Tuning a minibinder against a TACK group exosome protein

The starting design was an 82-residue helical minibinder that laid its third and fourth helices across the strands and loops of its target, an exosome protein from the TACK group of archaea. All structures and binding effects here came from computation, not measurement.

Target sequence: MMKMEISFIVHATEDYDKILNALKNTLGVETRRFSRRDLSGHYGNPLIYCKINLDSRESNTVLTRIRDRLDPIDLQFLKQSIDEYYDRNSLYIRLDKQYLCKGQVKFVITDPIKIVVRNIKLDRLMKILFE

Starting design: NEEEEEEAIEERFDLSRLSREIERSIRAAPPGSEAGRAYSSLYEFLQEVLSSADQFSAEVLLELLDDIEDTFSALRRRYDLQ

Co-folded model of the target and the binder:
């Protein structure tokens, strides 16, 4: 059965509640179940590590929300280059926090909302994302 | 238990090598480039994680290091294949 893991790091300059609200409002994630680990660096700024595991129904909801809101350039690149995001029955995508806070979905490389969708066959994933 | 966890991290991650490889990518990037800034930002985050390593459980530290390595791989695909 398909499952999804969402994880991210909140840096000292970022607003934890704002990011969680963005996940709830933009992607439909029930955010009360996020684990939160507050970390105090020896010489660094405090960090918050957040993680949630979603079941198959929740995963499908989030995936469809992503598809519907993903920047058209990123969606086209995802479709044309799916093998860069999909490996071993899992999809790996990385979303921009600031765009998400604006109700928009855009891919980013650094400091992402990291999303891993597991146990999904490529044919099914392609149907959800592109059909 | 702590020694076993530290050994597992060191076995999975050669932290000196990871730091050196990212630093090498910084030096190889064109001055003032988007690539150079991205690698530098990742390097700084890695140094913050390493300097704070005693504040993390082994599980959390491994997850952070996995994310750093995943990010580095993505950056190399984006910038080093050009």
């Amino acid at each position: 059965m398909m499952k999804m893991e969402i994880s991210f790091i909140v840096h000292a300059t970022e607003d934890y509640d704002k990011i969680l609200n963005a996940l709830k409002n933009t992607l439909g994630v029930e955010t009360r179940r996020f684990s939160r680990r507050d970390l105090s660096g020896h010489y660094g700024n405090p960090l918050i590590y957040c993680k949630i595991n979603l079941d198959s129904r929740e995963s499908n909801t989030v995936l469809t929300r992503i598809r519907d809101r993903l920047d058209p350039i990123d969606l086209q690149f995802l479709k044309q280059s799916i093998d860069e995001y999909y490996d071993r029955n899992s999809l790996y995508i990385r979303l921009d926090k600031q765009y998400l806070c604006k109700g928009q979905v855009k891919f980013v490389i650094t400091d992402p909302i990291k999303i891993v969708v597991r146990n999904i066959k490529l044919d099914r994933l392609m149907k959800i994302l592109f059909e | 238990n702590e020694e076993e966890e530290e050994e597992a991290i060191e076995e999975r991650f050669d932290l000196s090598r990871l730091s050196r490889e990212i630093e090498r990518s910084i030096r190889a990037a064109p001055p003032g480039s988007e690539a150079g800034r991205a690698y530098s930002s990742l390097y700084e985050f890695l140094q913050e994680v390493l300097s704070s390593a005693d504040q993390f459980s082994a599980e959390v530290l491994l997850e952070l290091l996995d994310d750093i390595e995943d990010t580095f791989s993505a950056l190399r695909r984006r910038y080093d294949l050009q």

From helix 3, binder F45 rested on target I9, H11 and L47, and binder E48 on target G44. The loop residue F56 covered target L39. From helix 4, E63 bonded to target Y49 and K51, L64 touched target I9, and D67 and T71 held target R94. Binder T71, L75 and R78 gathered around target I109.

The first trial, E48->D, left the binder a stronger one by prediction. In helix 3, the glutamate had only leaned on target G44. The shorter aspartate nestled against target G41 and L47 and hydrogen-bonded to N45 and to both the backbone and side chain of H42. Its reach probably suited this loop better, and the design became the running best.

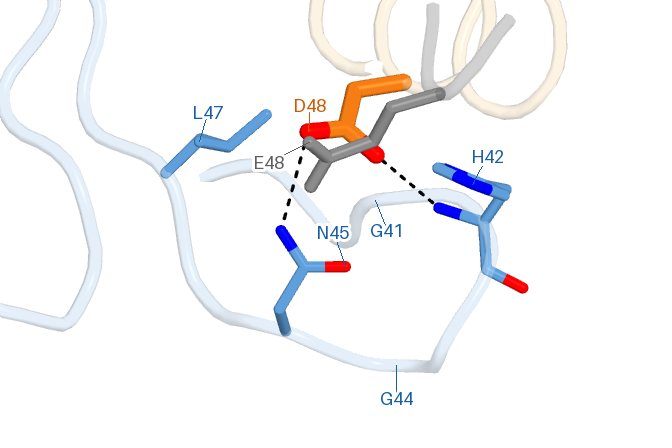
E48->D beside target G41, H42, G44, N45 and L47, with the old side chain gray, the new one orange and the target blue. Throughout, dashed lines are the polar contacts of just the one model drawn; the text follows the consensus of the predictions, so the two can differ.

V60->A and E63->Q, both in helix 4, sharply reduced predicted affinity and were dropped. The valine had rested on target Y49, while the glutamate had hydrogen-bonded to that tyrosine and paired with target K51. Losing bulk or charge could have been responsible, but the variant had no reliable pose to inspect.

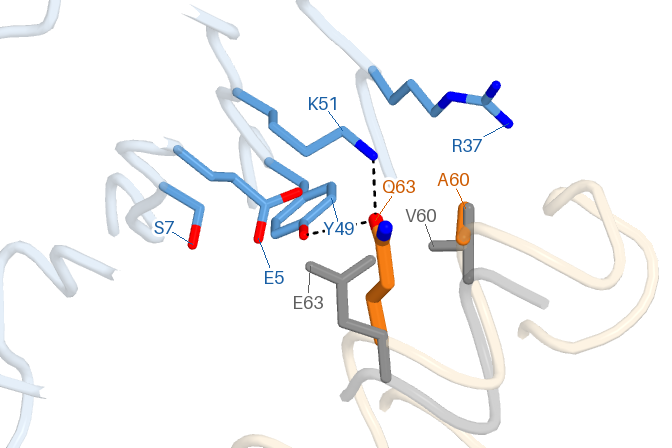
V60->A and E63->Q near target E5, S7, R37, Y49 and K51.

With D48->N and D67->H, computed affinity seemed far lower than that of the running best, which stayed in place. Binder D48 had bonded to the target's H42 loop, and D67 had formed salt bridges with target R94 and K114. Both acids were gone and the pose was uncertain, so neither mutation could be blamed alone.

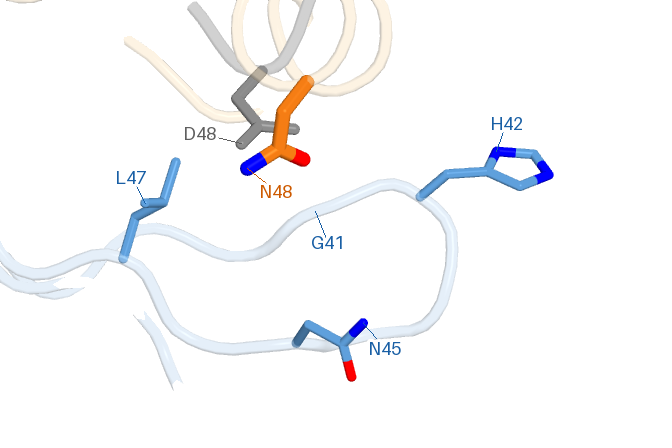
D48->N by target G41, H42, N45 and L47.

F56->Y and R78->K left a weaker predicted binder and were set aside. The loop phenylalanine had covered target L39, and the helix 4 arginine had lain against target I109. An added hydroxyl or a smaller basic side chain might fit these greasy spots less well, though no trustworthy pose emerged.

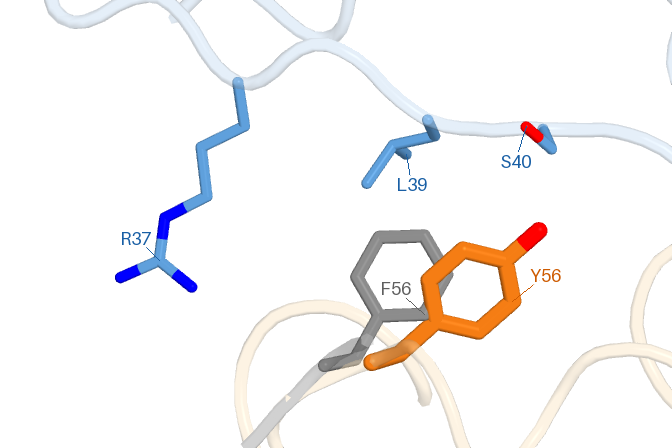
F56->Y near target R37, L39 and S40.

The Q47->S substitution in helix 3 reduced modelled affinity, so the glutamine stayed. It had rested against target H42, which serine may be too short to reach. The variant's placement was too uncertain to confirm that.

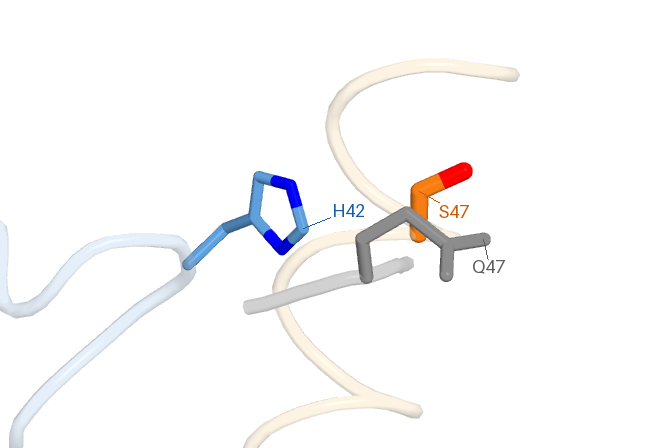
Q47->S next to target H42.

For S52->A with A74->L, predicted affinity appeared higher, and both were carried forward. In helix 3, the alanine gave up a hydrogen bond to the backbone of target S40. In helix 4, where alanine had only grazed target I109, leucine packed against both I109 and R94, and nearby binder R77 gained a salt bridge to target E84. Filling that gap is a plausible explanation, though the leucine was never tested alone.

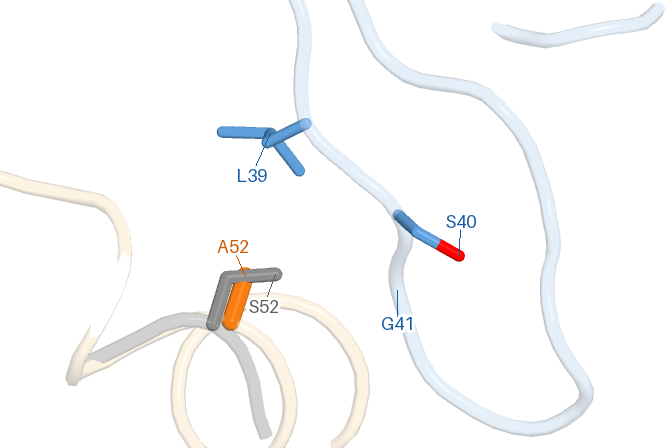
S52->A alongside target L39, S40 and G41.

S41->Q and S51->A, both in helix 3, made a stronger binder in the model and joined the running best. Binder position 41 went from no lasting contact to brushing target T110 and D111. Binder A51 sat on target G41 and H42 just as the serine had, and binder Q55 gained a backbone hydrogen bond to target R37. These small shifts hardly explain the gain, although alanine generally favors a helix more than serine does.

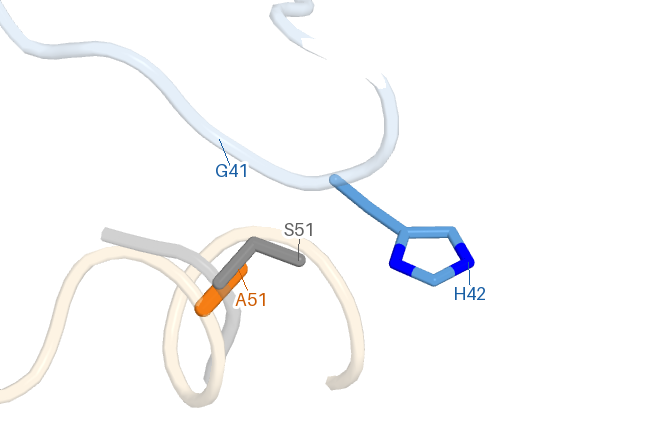
S51->A against target G41 and H42.

The A38->S substitution was about neutral for predicted affinity and was not kept. Both side chains only skimmed target T110 from helix 3, so the hydroxyl apparently had little to do.

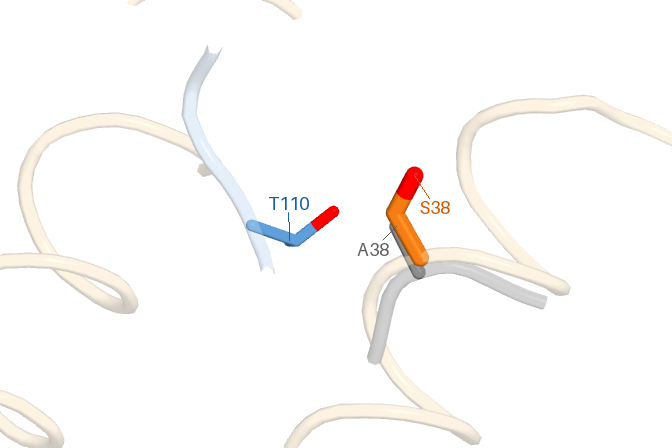
A38->S near target T110.

With Q41->E and D67->Y, modelled affinity looked far lower, and the pair was discarded. The glutamate lost the glutamine's light touch on target T110 and D111, perhaps repelled by the latter's charge. The tyrosine traded a salt bridge with target R94 for packing on I9 and P112. Binder D48 also lost its hydrogen bond to target N45, so the damage had several possible sources.

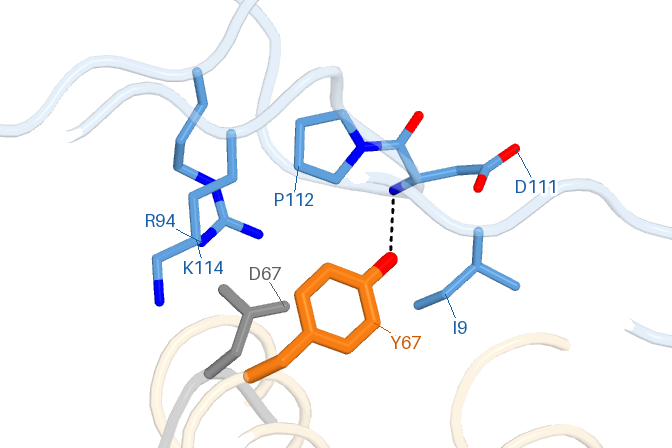
D67->Y among target I9, R94, D111, P112 and K114.

Q47->T and D48->L left a much weaker predicted binder and went no further. The threonine lost contact with target H42. The leucine still touched target G41 and L47, but its hydrocarbon side chain could not replace aspartate's hydrogen bonds to H42 and N45. Binder A51 came off the same loop, suggesting that this whole patch had loosened.

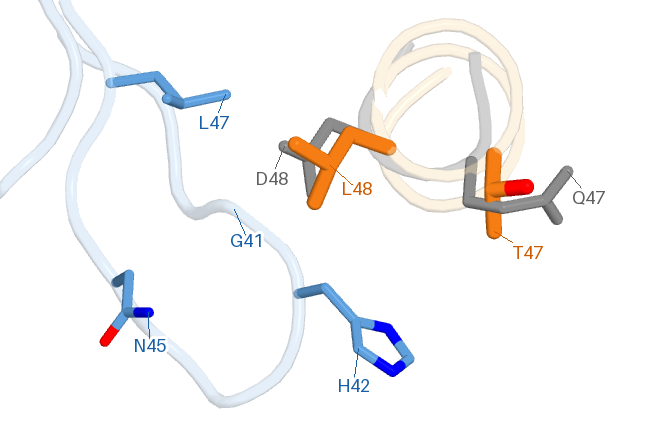
Q47->T and D48->L facing target G41, H42, N45 and L47.

The Q55->A substitution in helix 3 made little difference to computed affinity and was not adopted. Alanine gave up packing on target L39 and a hydrogen bond to the S40 backbone, but kept the backbone bond to target R37. The glutamine side chain was apparently dispensable.

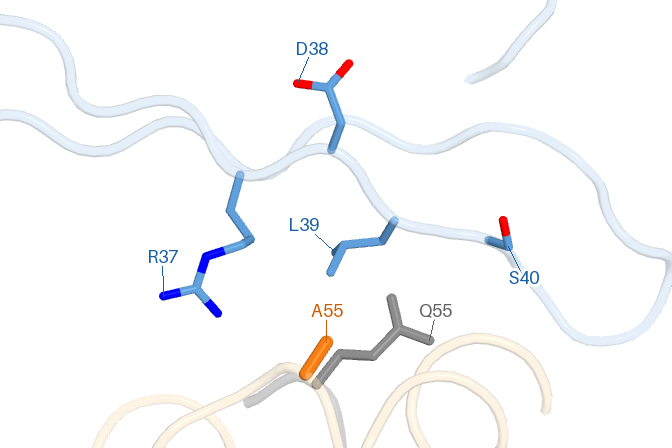
Q55->A along target R37, D38, L39 and S40.

The A38->L variant's predicted affinity seemed about level with the running best, which was retained. Leucine turned a glancing touch on target T110 into real packing, yet extra contact at this edge apparently bought nothing.

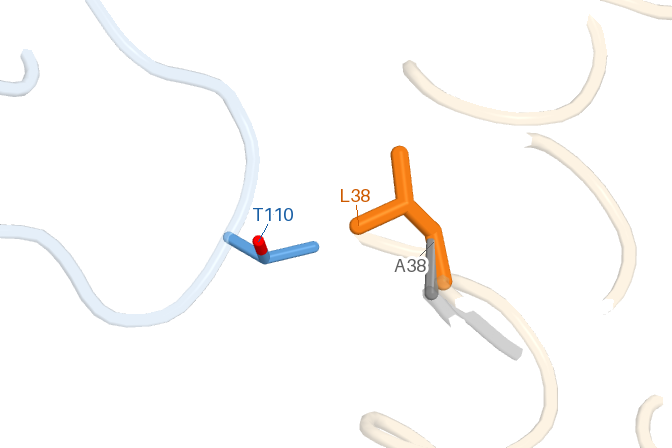
A38->L beside target T110.

V60->E left the binder stronger by prediction and became part of the running best. The glutamate kept valine's packing on target Y49 and added a salt bridge to target R37, while binder F56 also settled onto Y49. A side chain with carbons to lay on the ring and a charged tip for the arginine seems well matched to this spot.

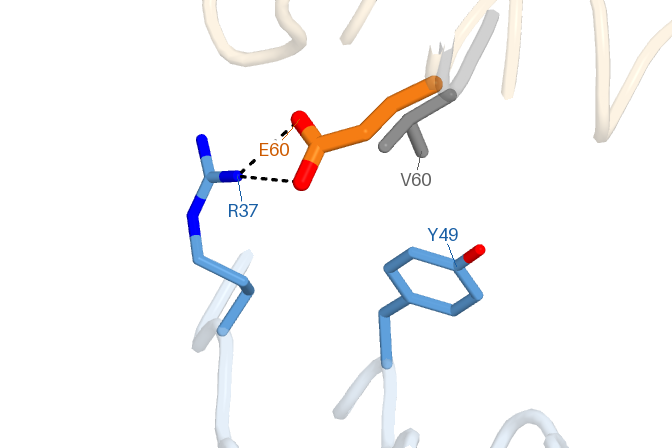
V60->E with target R37 and Y49.

E60->L and L75->I reduced expected affinity and were dropped. Leucine at 60 touched target R37 and Y49 but could form no salt bridge. Farther along helix 4, the isoleucine kept target T110 and lost I109, as neighboring binder L74 also did. Either loss could have mattered.

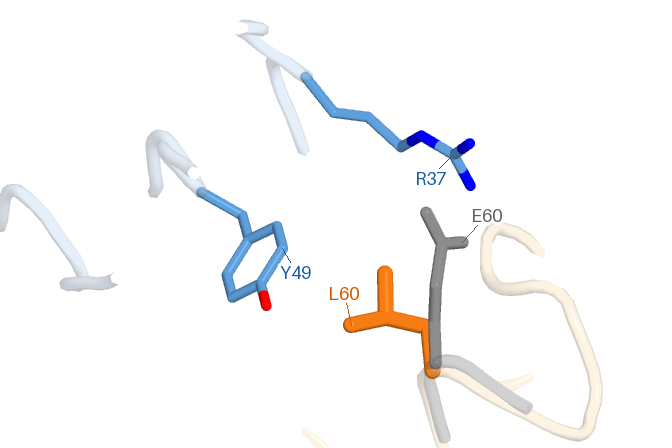
E60->L by target R37 and Y49.

With N1->S and S73->R, modelled affinity looked essentially unchanged, and neither was kept. Both positions, at the binder's N-terminus and in helix 4, lacked lasting target contact before and after.

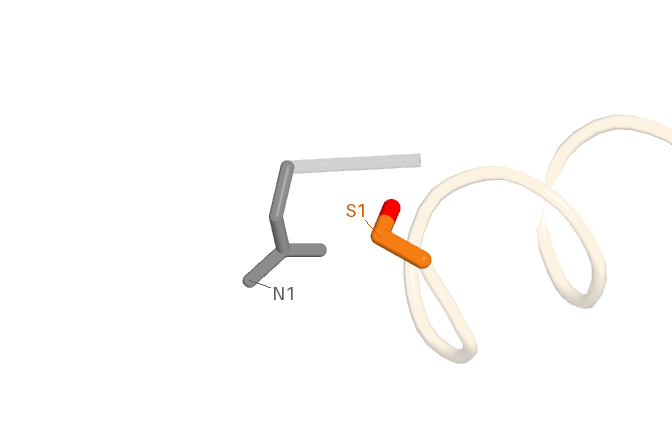
N1->S, with the old binder laid onto the new pose and no target residue close enough to draw.

Q47->L and E63->W left a weaker predicted binder and were not carried forward. The leucine still rested on target H42. The tryptophan removed a like-charge encounter with target E5 and packed on S7 and K114, but gave up the salt bridge to target K51. That bridge may have been worth more than the new packing, though the leucine could also have contributed.

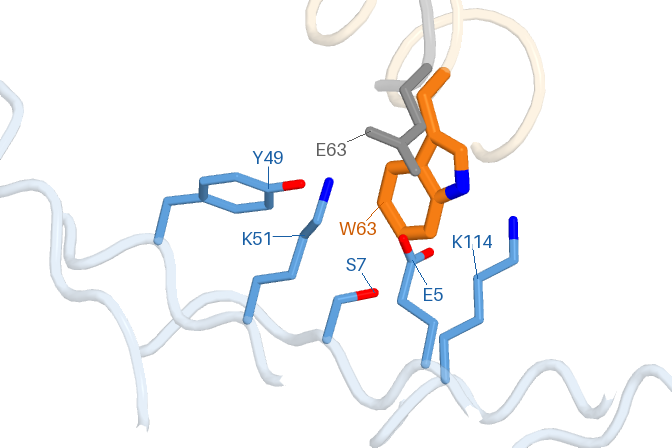
E63->W amid target E5, S7, Y49, K51 and K114.

The D48->S and E60->Q substitutions greatly reduced computed affinity, leaving the running best unchanged. Serine only brushed the target loop where aspartate had bonded to H42 and N45. Glutamine kept a hydrogen bond to target R37 but lost the charge pairing and the packing on Y49. Two anchors had apparently weakened at once.

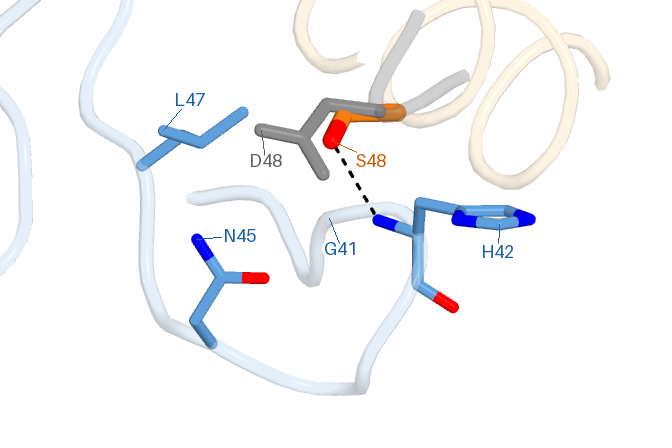
D48->S near target G41, H42, N45 and L47.

For E60->L alone, predicted affinity appeared lower, so the glutamate stayed. Leucine again packed on target R37 and Y49 without a salt bridge, and binder F56 slipped off Y49. This isolated the mutation from its earlier partner and suggested that hydrophobic contact could not stand in for the acid.

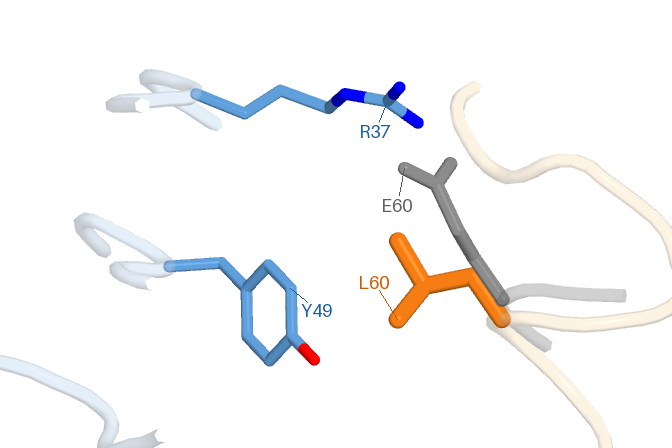
E60->L against target R37 and Y49.

E60->D and D67->N left an about equally good predicted binder and were not adopted. The shorter acid at 60 stayed on target Y49 and switched its salt bridge from target R37 to K51. The asparagine lost the bridge to target R94 and rested on K114. Unless the two effects offset each other, 60 can use either basic partner and the charge at 67 is not essential.

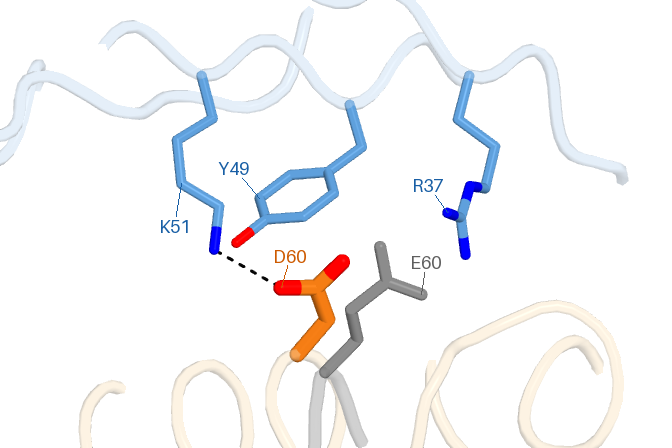
E60->D among target R37, Y49 and K51.

The best design overall combined S41->Q, E48->D, S51->A, S52->A, V60->E and A74->L. It was predicted to bind far better than the start, with a confidently modelled interface.

Final design: NEEEEEEAIEERFDLSRLSREIERSIRAAPPGSEAGRAYSQLYEFLQDVLAAADQFSAEELLELLDDIEDTFSLLRRRYDLQ

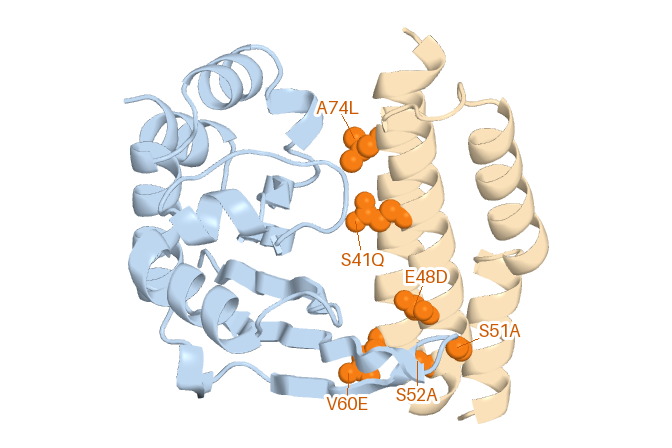
The final complex, with the target pale blue, the binder pale orange and the side chains that differ from the start as orange spheres.

For this target, the predictions favor a short acid at binder position 48, hydrogen-bonded to target H42 and N45, with binder Q47 and a small residue at 51 resting on H42. Every variant that replaced D48 fared far worse, although each carried a second mutation. They also favor an acid at 60 that lies on target Y49 within reach of R37 or K51, and the best design kept E63 paired with target K51.

Around these polar anchors, the favored design placed F45 on target I9, F56 on L39 and Y49, and T71, L74, L75 and R78 around target I109, with R77 reaching target E84. Position 67 accepted aspartate or asparagine, while both variants with a ring there did badly. The mutations tried at 1, 38, 55 and 73 mattered little. Above all, the predictions argue against trading the acids at 48, 60 and 63 for hydrophobic bulk, even when the new side chain packs on the target.